Researcher: Which surface does this nanobody cover on its target, a PqqD family protein from Thermococcus?

Target: MEESLLFSPFYKPKIKPLHIISYSDYALCYDYSTGRIFTVNKMGELVLKYSNGSLTIKEIANYVKKDIDEEIDIEIITKDILEFIKHLSKLGLLQNDKEACE

Starting nanobody: QVQLQESGGGLVQAGGSLRLSCTTSGLDSNKYATSWFRQAPGEEREFVGAIDWSTGRTDYADSVKGRFTISRDNAKNTFYLQMNSLKTEDTAVYYCAAVRIARSIYGTPYEYWGQGTQVTVSS

Predicted starting complex, target first:
């Protein structure tokens, strides 16, 4: 059920509020509600920034590709972002990833 | 296996100073971000500060800026929280934490926490 939603081309991920501390090569992220911490690279930080409930995963991938200074195939970026979004869902960091019934 | 142990907590009067230590084992500091958190009774765990060892860049919660400083001693595998101008509101259990720096889009969420050390600031 959640997996079907995350694979939809119309799904627009929205992260819950995080405290994000940006460094040169990565960011430290911490979830106020659980006190859990993790890190992301610069691409992951951009994905968090754009996961505001208004952009599809494809649209996020396009913005991320524009923001990084590398020649990376958009389909590779999109696949990596989808895997990251699935990971965020498993961590309980998405606001809009669950069906009401389970 | 990474392990962290806090020490240096205790009772101190307001306006005083205290230095907490976090002794690490199994930690390659170039591969981990390090930070301090605290938790007062009945409250959520609160971010205190963090340091990126590769750049020396620090970040601190607004409530402690100018009073607290994070540092480390590479030879002792220890990092520190120097707490100055202590206030009763600083009373909490203090935790050190380490988390793997991401090499890909995200790091595996293996975070390591110490057991905590009590700091009590009396008026």
């Amino acid at each position: 059920m959640e997996e079907s939603l995350l694979f939809s081309p119309f799904y627009k991920p929205k992260i819950k509020p995080l405290h994000i501390i940006s460094y040169s090569d990565y960011a430290l992220c911490y979830d106020y509600s659980t006190g859990r911490i993790f890190t992301v690279n610069k691409m992951g930080e951009l994905v968090l920034k754009y996961s505001n409930g208004s952009l599809t995963i494809k649209e996020i991938a396009n913005y991320v590709k524009k923001d990084i200074d590398e020649e990376i195939d958009i389909e590779i970026i999109t696949k990596d972002i989808l895997e990251f979004i699935k990971h965020l869902s498993k961590l309980g960091l998405l606001q809009n990833d669950k069906e009401a019934c389970e | 296996q990474v392990q962290l142990q806090e020490s240096g907590g205790g009772l101190v009067q307001a306006g005083g100073s205290l230095r907490l230590s976090c002794t690490t084992s199994g930690l390659d500091s170039n591969k981990y971000a390090t930070s301090w958190f605290r938790q007062a009774p009945g409250e959520e765990r609160e971010f205190v500060g963090a340091i990126d060892w590769s750049t020396g860049r620090t970040d601190y919660a607004d409530s402690v800026k100018g009073r607290f400083t994070i540092s480390r001693d590479n030879a002792k595998n220890t990092f520190y929280l120097q707490m100055n101008s202590l206030k009763t509101e600083d009373t909490a259990v203090y935790y050190c934490a380490a988390v793997r720096i991401a090499r890909s889009i995200y790091g595996t969420p293996y975070e390591y926490w110490g057991q905590g050390t009590q700091v009590t600031v009396s008026s």

Modeller: It covers several strands, their loops and neighbouring helices. Numbering each chain sequentially, CDR3 runs along the target's R36 to N41 and reaches its helical M43 and F84. CDR2 meets the target's I21 to Y26, while framework aromatics rest on its H19, I21, Y30 and I37. All structures and outcomes here are computed, with no experimental confirmation.

Researcher: Is T55→S + I105→M predicted to be beneficial, detrimental or neutral?

Modeller: Beneficial, so this mutant becomes the working design. In CDR3, M105 keeps isoleucine's backbone bond to the target's N41 and its packing against M43, G44 and F84, and adds V47, D80 and I81. A longer, flexible chain plausibly reaches further between the helices. CDR2 position 55 loses a faint contact with the target's S24. Neither mutation can be credited alone.

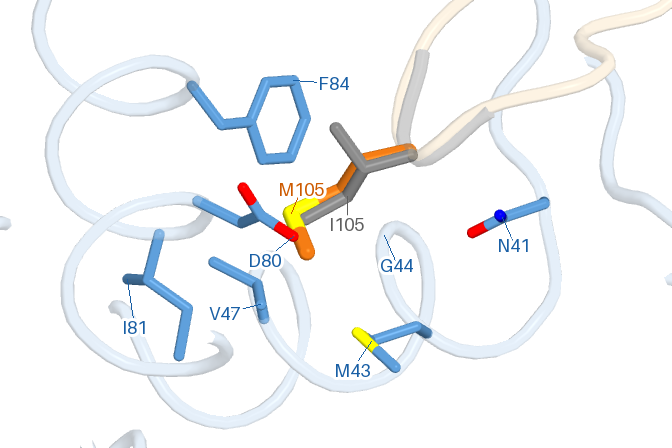
I105→M beside the target's M43, V47, I81 and F84, with the old side chain gray, the new one orange and target residues blue. Each close-up shows one of several predicted models, with close polar atoms joined by dashes; the text counts only contacts that most of the models share.

Researcher: Should I worry about D52→I + Y106→L?

Modeller: Yes, binding is predicted to worsen. In CDR2, I52 still touches the target's Y23 but loses Y26, including aspartate's hydrogen bond, which a hydrocarbon side chain cannot make. In CDR3, L106 keeps the target's F84 and H87 and adds F38. The lost bond is a plausible cause, though the mutations aren't separated.

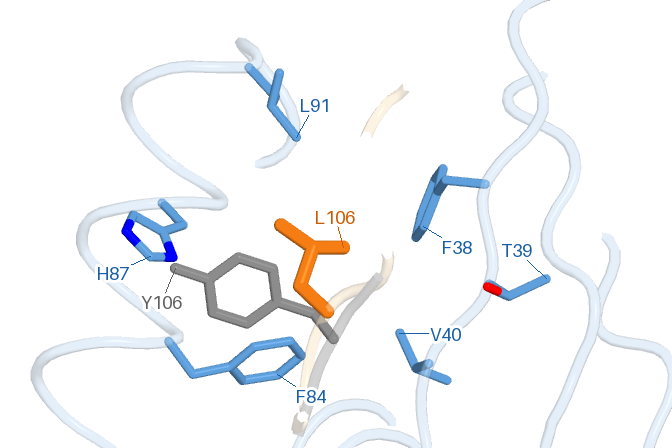
Y106→L near the target's F38, F84 and H87.

Researcher: Does R57→K + A102→P show enhanced predicted affinity over the working design?

Modeller: No, it is comparable, and isn't kept. CDR2's K57 stays against the target's Y23 but loses arginine's bond to the S22 backbone. CDR3's P102, lacking an amide hydrogen, gives up the backbone bond to the target's T39 while extending its packing to Y26 and N41. Those gains and losses may cancel.

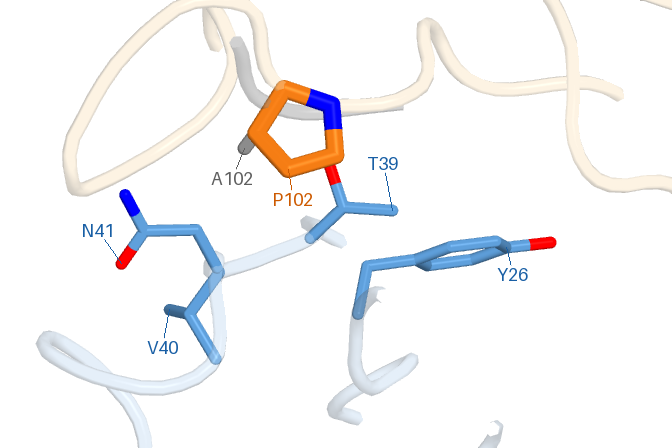
A102→P with the target's Y26, T39, V40 and N41.

Researcher: Would A102→L + M105→W make a stronger or weaker binder?

Modeller: Weaker, by prediction. L102 keeps its backbone bond to the target's T39 but loses alanine's packing on T39 and V40. W105 touches the same residues as methionine, and the binder's P109 loses a backbone bond to the target's R36. Either larger side chain could be unseating the loop.

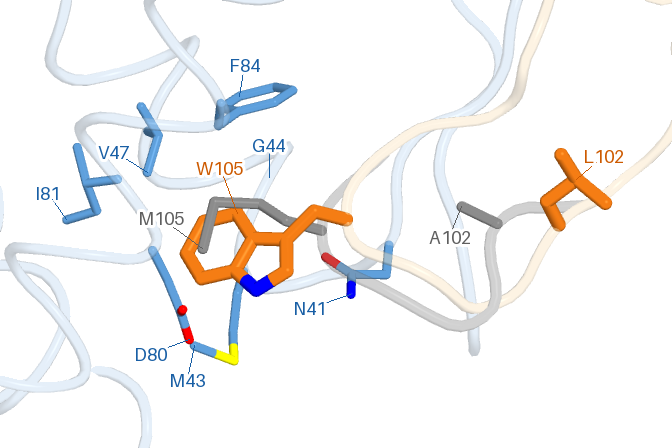
A102→L + M105→W, with the target's M43, V47, I81 and F84.

Researcher: Following I101→H, how does binding compare with the working design?

Modeller: It is predicted to be worse. This CDR3 residue still lies against the target's Y26 and now hydrogen-bonds to it, but the binder's P109 loses its bond to the target's R36. I infer that isoleucine's branched, nonpolar shape suits that ring better than a polar partner does.

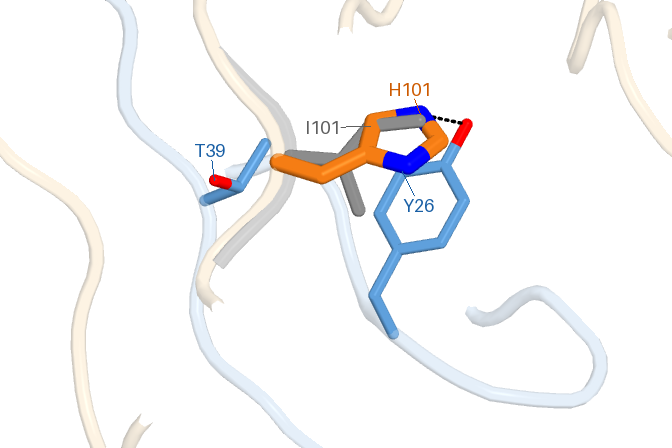
I101→H beside the target's Y26 and T39.

Researcher: Which label fits I101→M + S104→Q: beneficial, detrimental or neutral?

Modeller: Strongly detrimental, in the prediction. Beforehand, I101 rests on the target's Y26 and the backbone of CDR3's S104 bonds to the target's N41. The mutant has no reliable placement, so its contacts can't tell us which mutation is responsible.

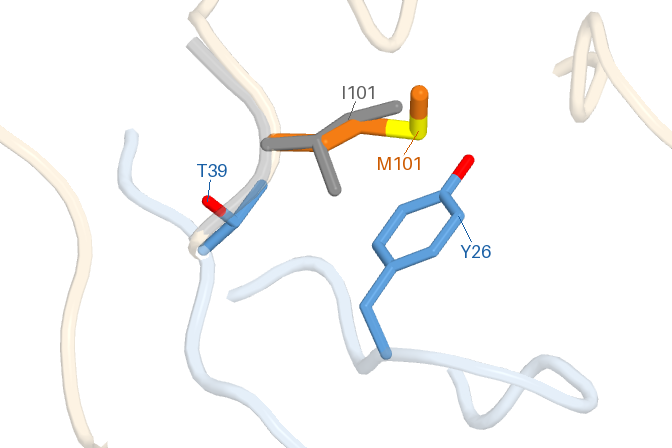
I101→M with the target's Y26 and T39.

Researcher: Is E111→D cause for concern?

Modeller: No, predicted binding stays about the same, and E111 remains. Both acids at this CDR3 position form a salt bridge with the target's R36 and touch I37. The shorter aspartate adds packing on R36 and a bond to the I37 backbone, without evident benefit. The retained charge may matter more than the length.

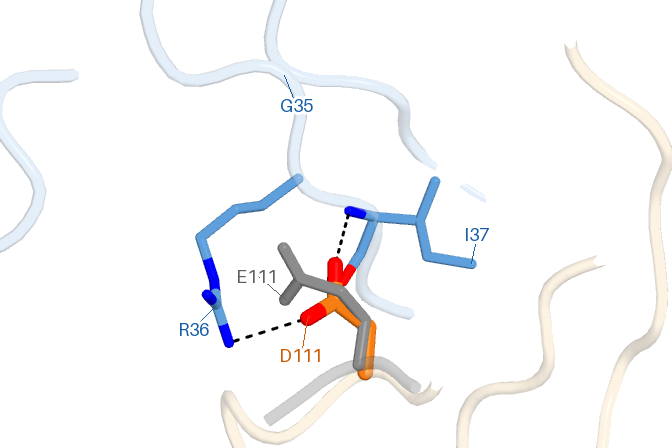
E111→D beside the target's R36 and I37.

Researcher: Does M105→L improve the computed affinity?

Modeller: No, it diminishes it. Leucine keeps the backbone bond to the target's N41 and most of the helical contacts, but misses V47, as the original isoleucine does. This isolated change suggests that methionine's unbranched reach matters, beyond simply being hydrophobic.

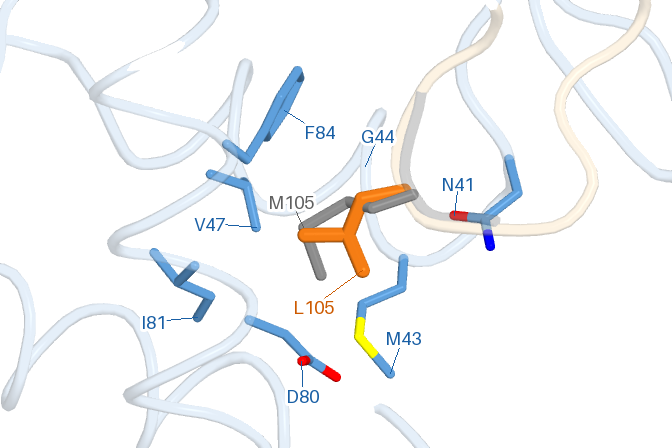
M105→L among the target's M43, V47, I81 and F84.

Researcher: Would you expect D52→Y + A97→D to bind more strongly or more weakly?

Modeller: Much more weakly, with no trustworthy arrangement predicted. Tyrosine replaces the small acid that sits against the target's Y23 and Y26. A97, at the base of CDR3, only grazes the target's I37, and aspartate puts a charge there. Crowding or charge burial could be responsible, but that is conjecture.

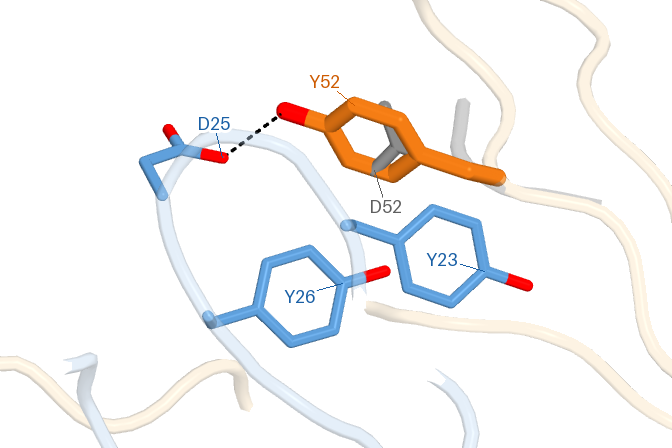
D52→Y near the target's Y23, D25 and Y26.

Researcher: How does S104→A + E111→R compare with the working design?

Modeller: Its predicted binding is far worse, and the complex is too uncertain to read. Arginine replaces the acid paired with the target's R36, so repulsion is plausible. Alanine could in principle keep S104's backbone bond to the target's N41, but losing the hydroxyl may also contribute.

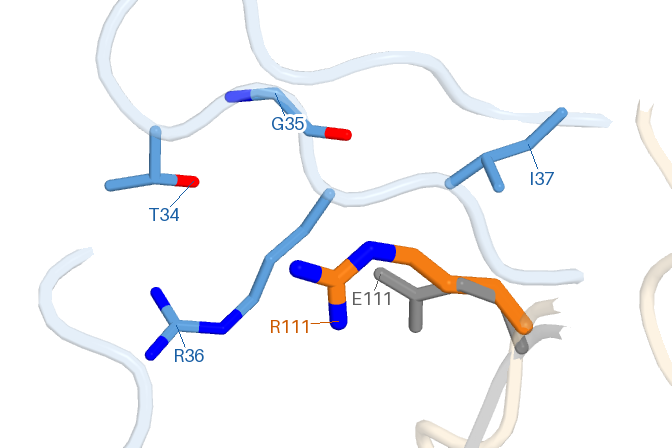
E111→R near the target's R36 and I37.

Researcher: How would you label S29→V + Y106→N?

Modeller: Beneficial in the prediction, and it becomes the working design. CDR1 position 29 has no lasting target contact either way. Where tyrosine lies against the target's F84 and H87, N106 packs against E83 and F84 and hydrogen-bonds to the backbone of D80 and F84. A compact amide seems to suit this helix, although its effect isn't isolated.

The binder also shifts: its S104 and M105 lose their backbone bonds to the target's N41, and the target's H19 trades packing with the binder's F47 for a hydrogen bond with its D59.

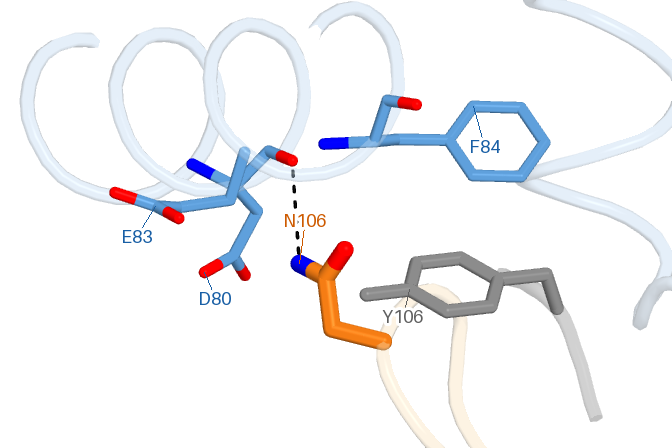
Y106→N with the target's D80, E83 and F84, the old binder overlaid on the new pose.

Researcher: Need I worry about D52→W + D59→L?

Modeller: Yes, predicted binding falls sharply, leaving no dependable pose. These CDR2 aspartates hydrogen-bond to the target's Y26 and H19 respectively, and D59 also touches I21. Larger hydrophobic replacements may spoil both fit and polar pairing. Every replacement of D52 so far fares poorly, but always alongside another mutation.

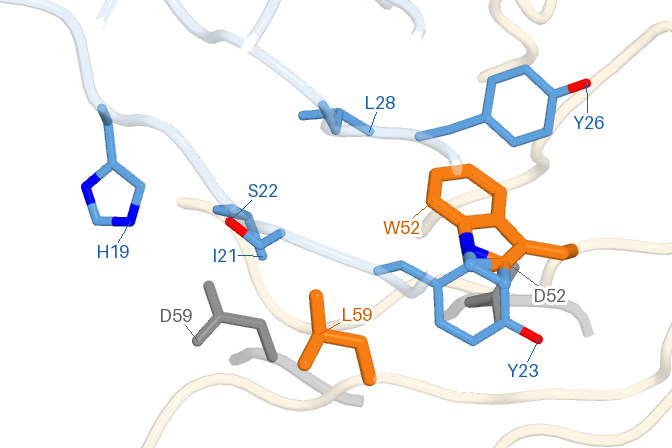
D52→W + D59→L near the target's H19, I21, Y23 and Y26.

Researcher: Is predicted affinity enhanced with P109→T?

Modeller: Yes, and this mutant is now the working design. In CDR3, proline only brushes the target's T39, and threonine brushes F38 and T39. The binder's F47 regains its packing on the target's H19. Such small contact changes don't explain the gain, though removing proline's ring may let the loop settle differently.

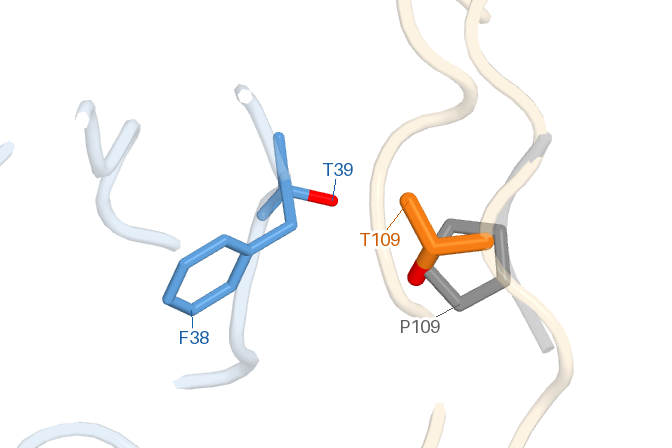
P109→T beside the target's F38 and T39.

Researcher: Is N30→G + E111→D a stronger or weaker binder?

Modeller: Neither, as modelled, so it isn't kept. CDR1 position 30 makes no persistent target contact before or after. D111 keeps glutamate's packing and bond to the target's I37 and adds a salt bridge with R36. Meanwhile the binder's V99 loses the target's T39, and its N106 loses the bond to D80, perhaps offsetting that gain.

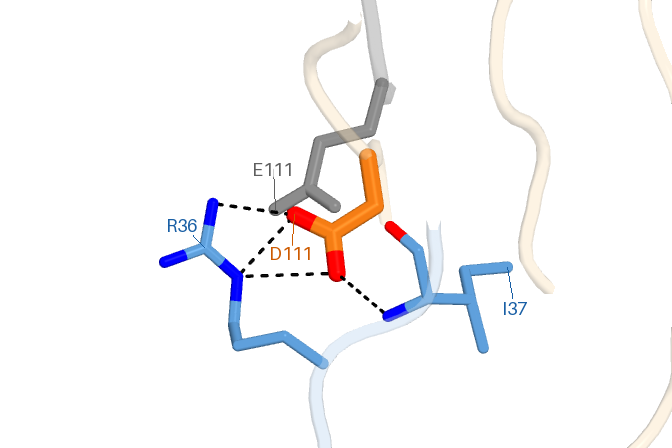
E111→D with the target's R36 and I37.

Researcher: After D59→Q, how does binding compare?

Modeller: It is computed to be worse. Glutamine keeps the target's I21, reaches Y23 and bonds to the S22 backbone, yet the binder's distant N106 loses its bond to the target's D80. The longer side chain may gain local contacts by shifting the binder elsewhere.

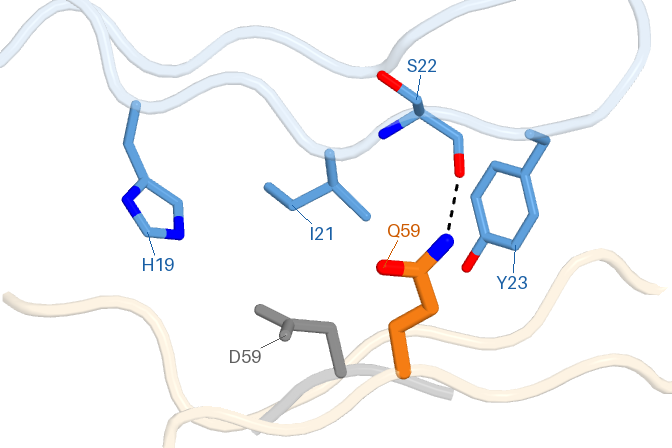
D59→Q near the target's I21, S22 and Y23.

Researcher: Is S104→G beneficial, detrimental or neutral?

Modeller: It is predicted to be severely detrimental. Serine now only skims the target's N41, whereas glycine bonds to it through the backbone, and the binder's T108 gains a backbone bond to the target's T39. However, the binder's N106 loses its D80 bond and E83 packing, and its E111 loses the bond to I37. Serine may help shape CDR3, which would fit the poor outcomes of the paired glutamine and alanine mutants too.

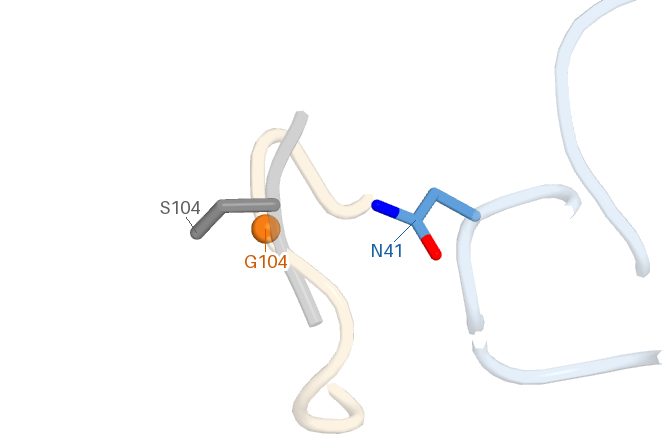
S104→G beside the target's N41.

Researcher: Which design is best overall?

Modeller: The one carrying S29→V + T55→S + I105→M + Y106→N + P109→T. It is predicted to bind far better than the start, with moderate confidence in its interface.

Final nanobody: QVQLQESGGGLVQAGGSLRLSCTTSGLDVNKYATSWFRQAPGEEREFVGAIDWSSGRTDYADSVKGRFTISRDNAKNTFYLQMNSLKTEDTAVYYCAAVRIARSMNGTTYEYWGQGTQVTVSS

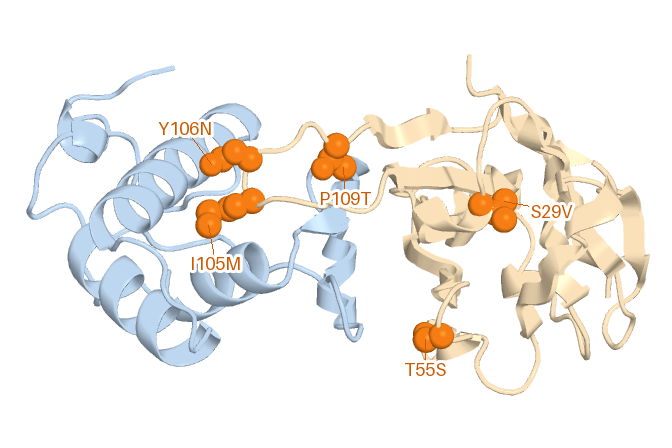
The final complex, with the target pale blue, the binder pale orange and side chains that differ from the start as orange spheres.

Researcher: What does this target want from a binder?

Modeller: The predictions favor a CDR3 that follows the target's I37 to V40, with V99 packing there, backbone bonds from R100 and A102 to T39, and a compact residue at 102. At the helices they favor methionine at binder position 105, reaching the target's V47, I81 and F84, and probably a small amide at 106. They also favor isoleucine at 101 against the target's Y26, serine at 104, threonine at 109, and either acid at 111 near the target's R36. Short CDR2 aspartates at 52 and 59 appear suitable, while framework F37, F47 and W113 supply aromatic packing throughout.

They disfavor glycine at 104, leucine at 105, histidine at 101 and glutamine at 59. Bulk at 52 or 102, charge at 97 and a positive residue at 111 are suspect, on paired mutations only. An extra hydrogen bond is no guarantee of better predicted binding, especially when contacts elsewhere give way.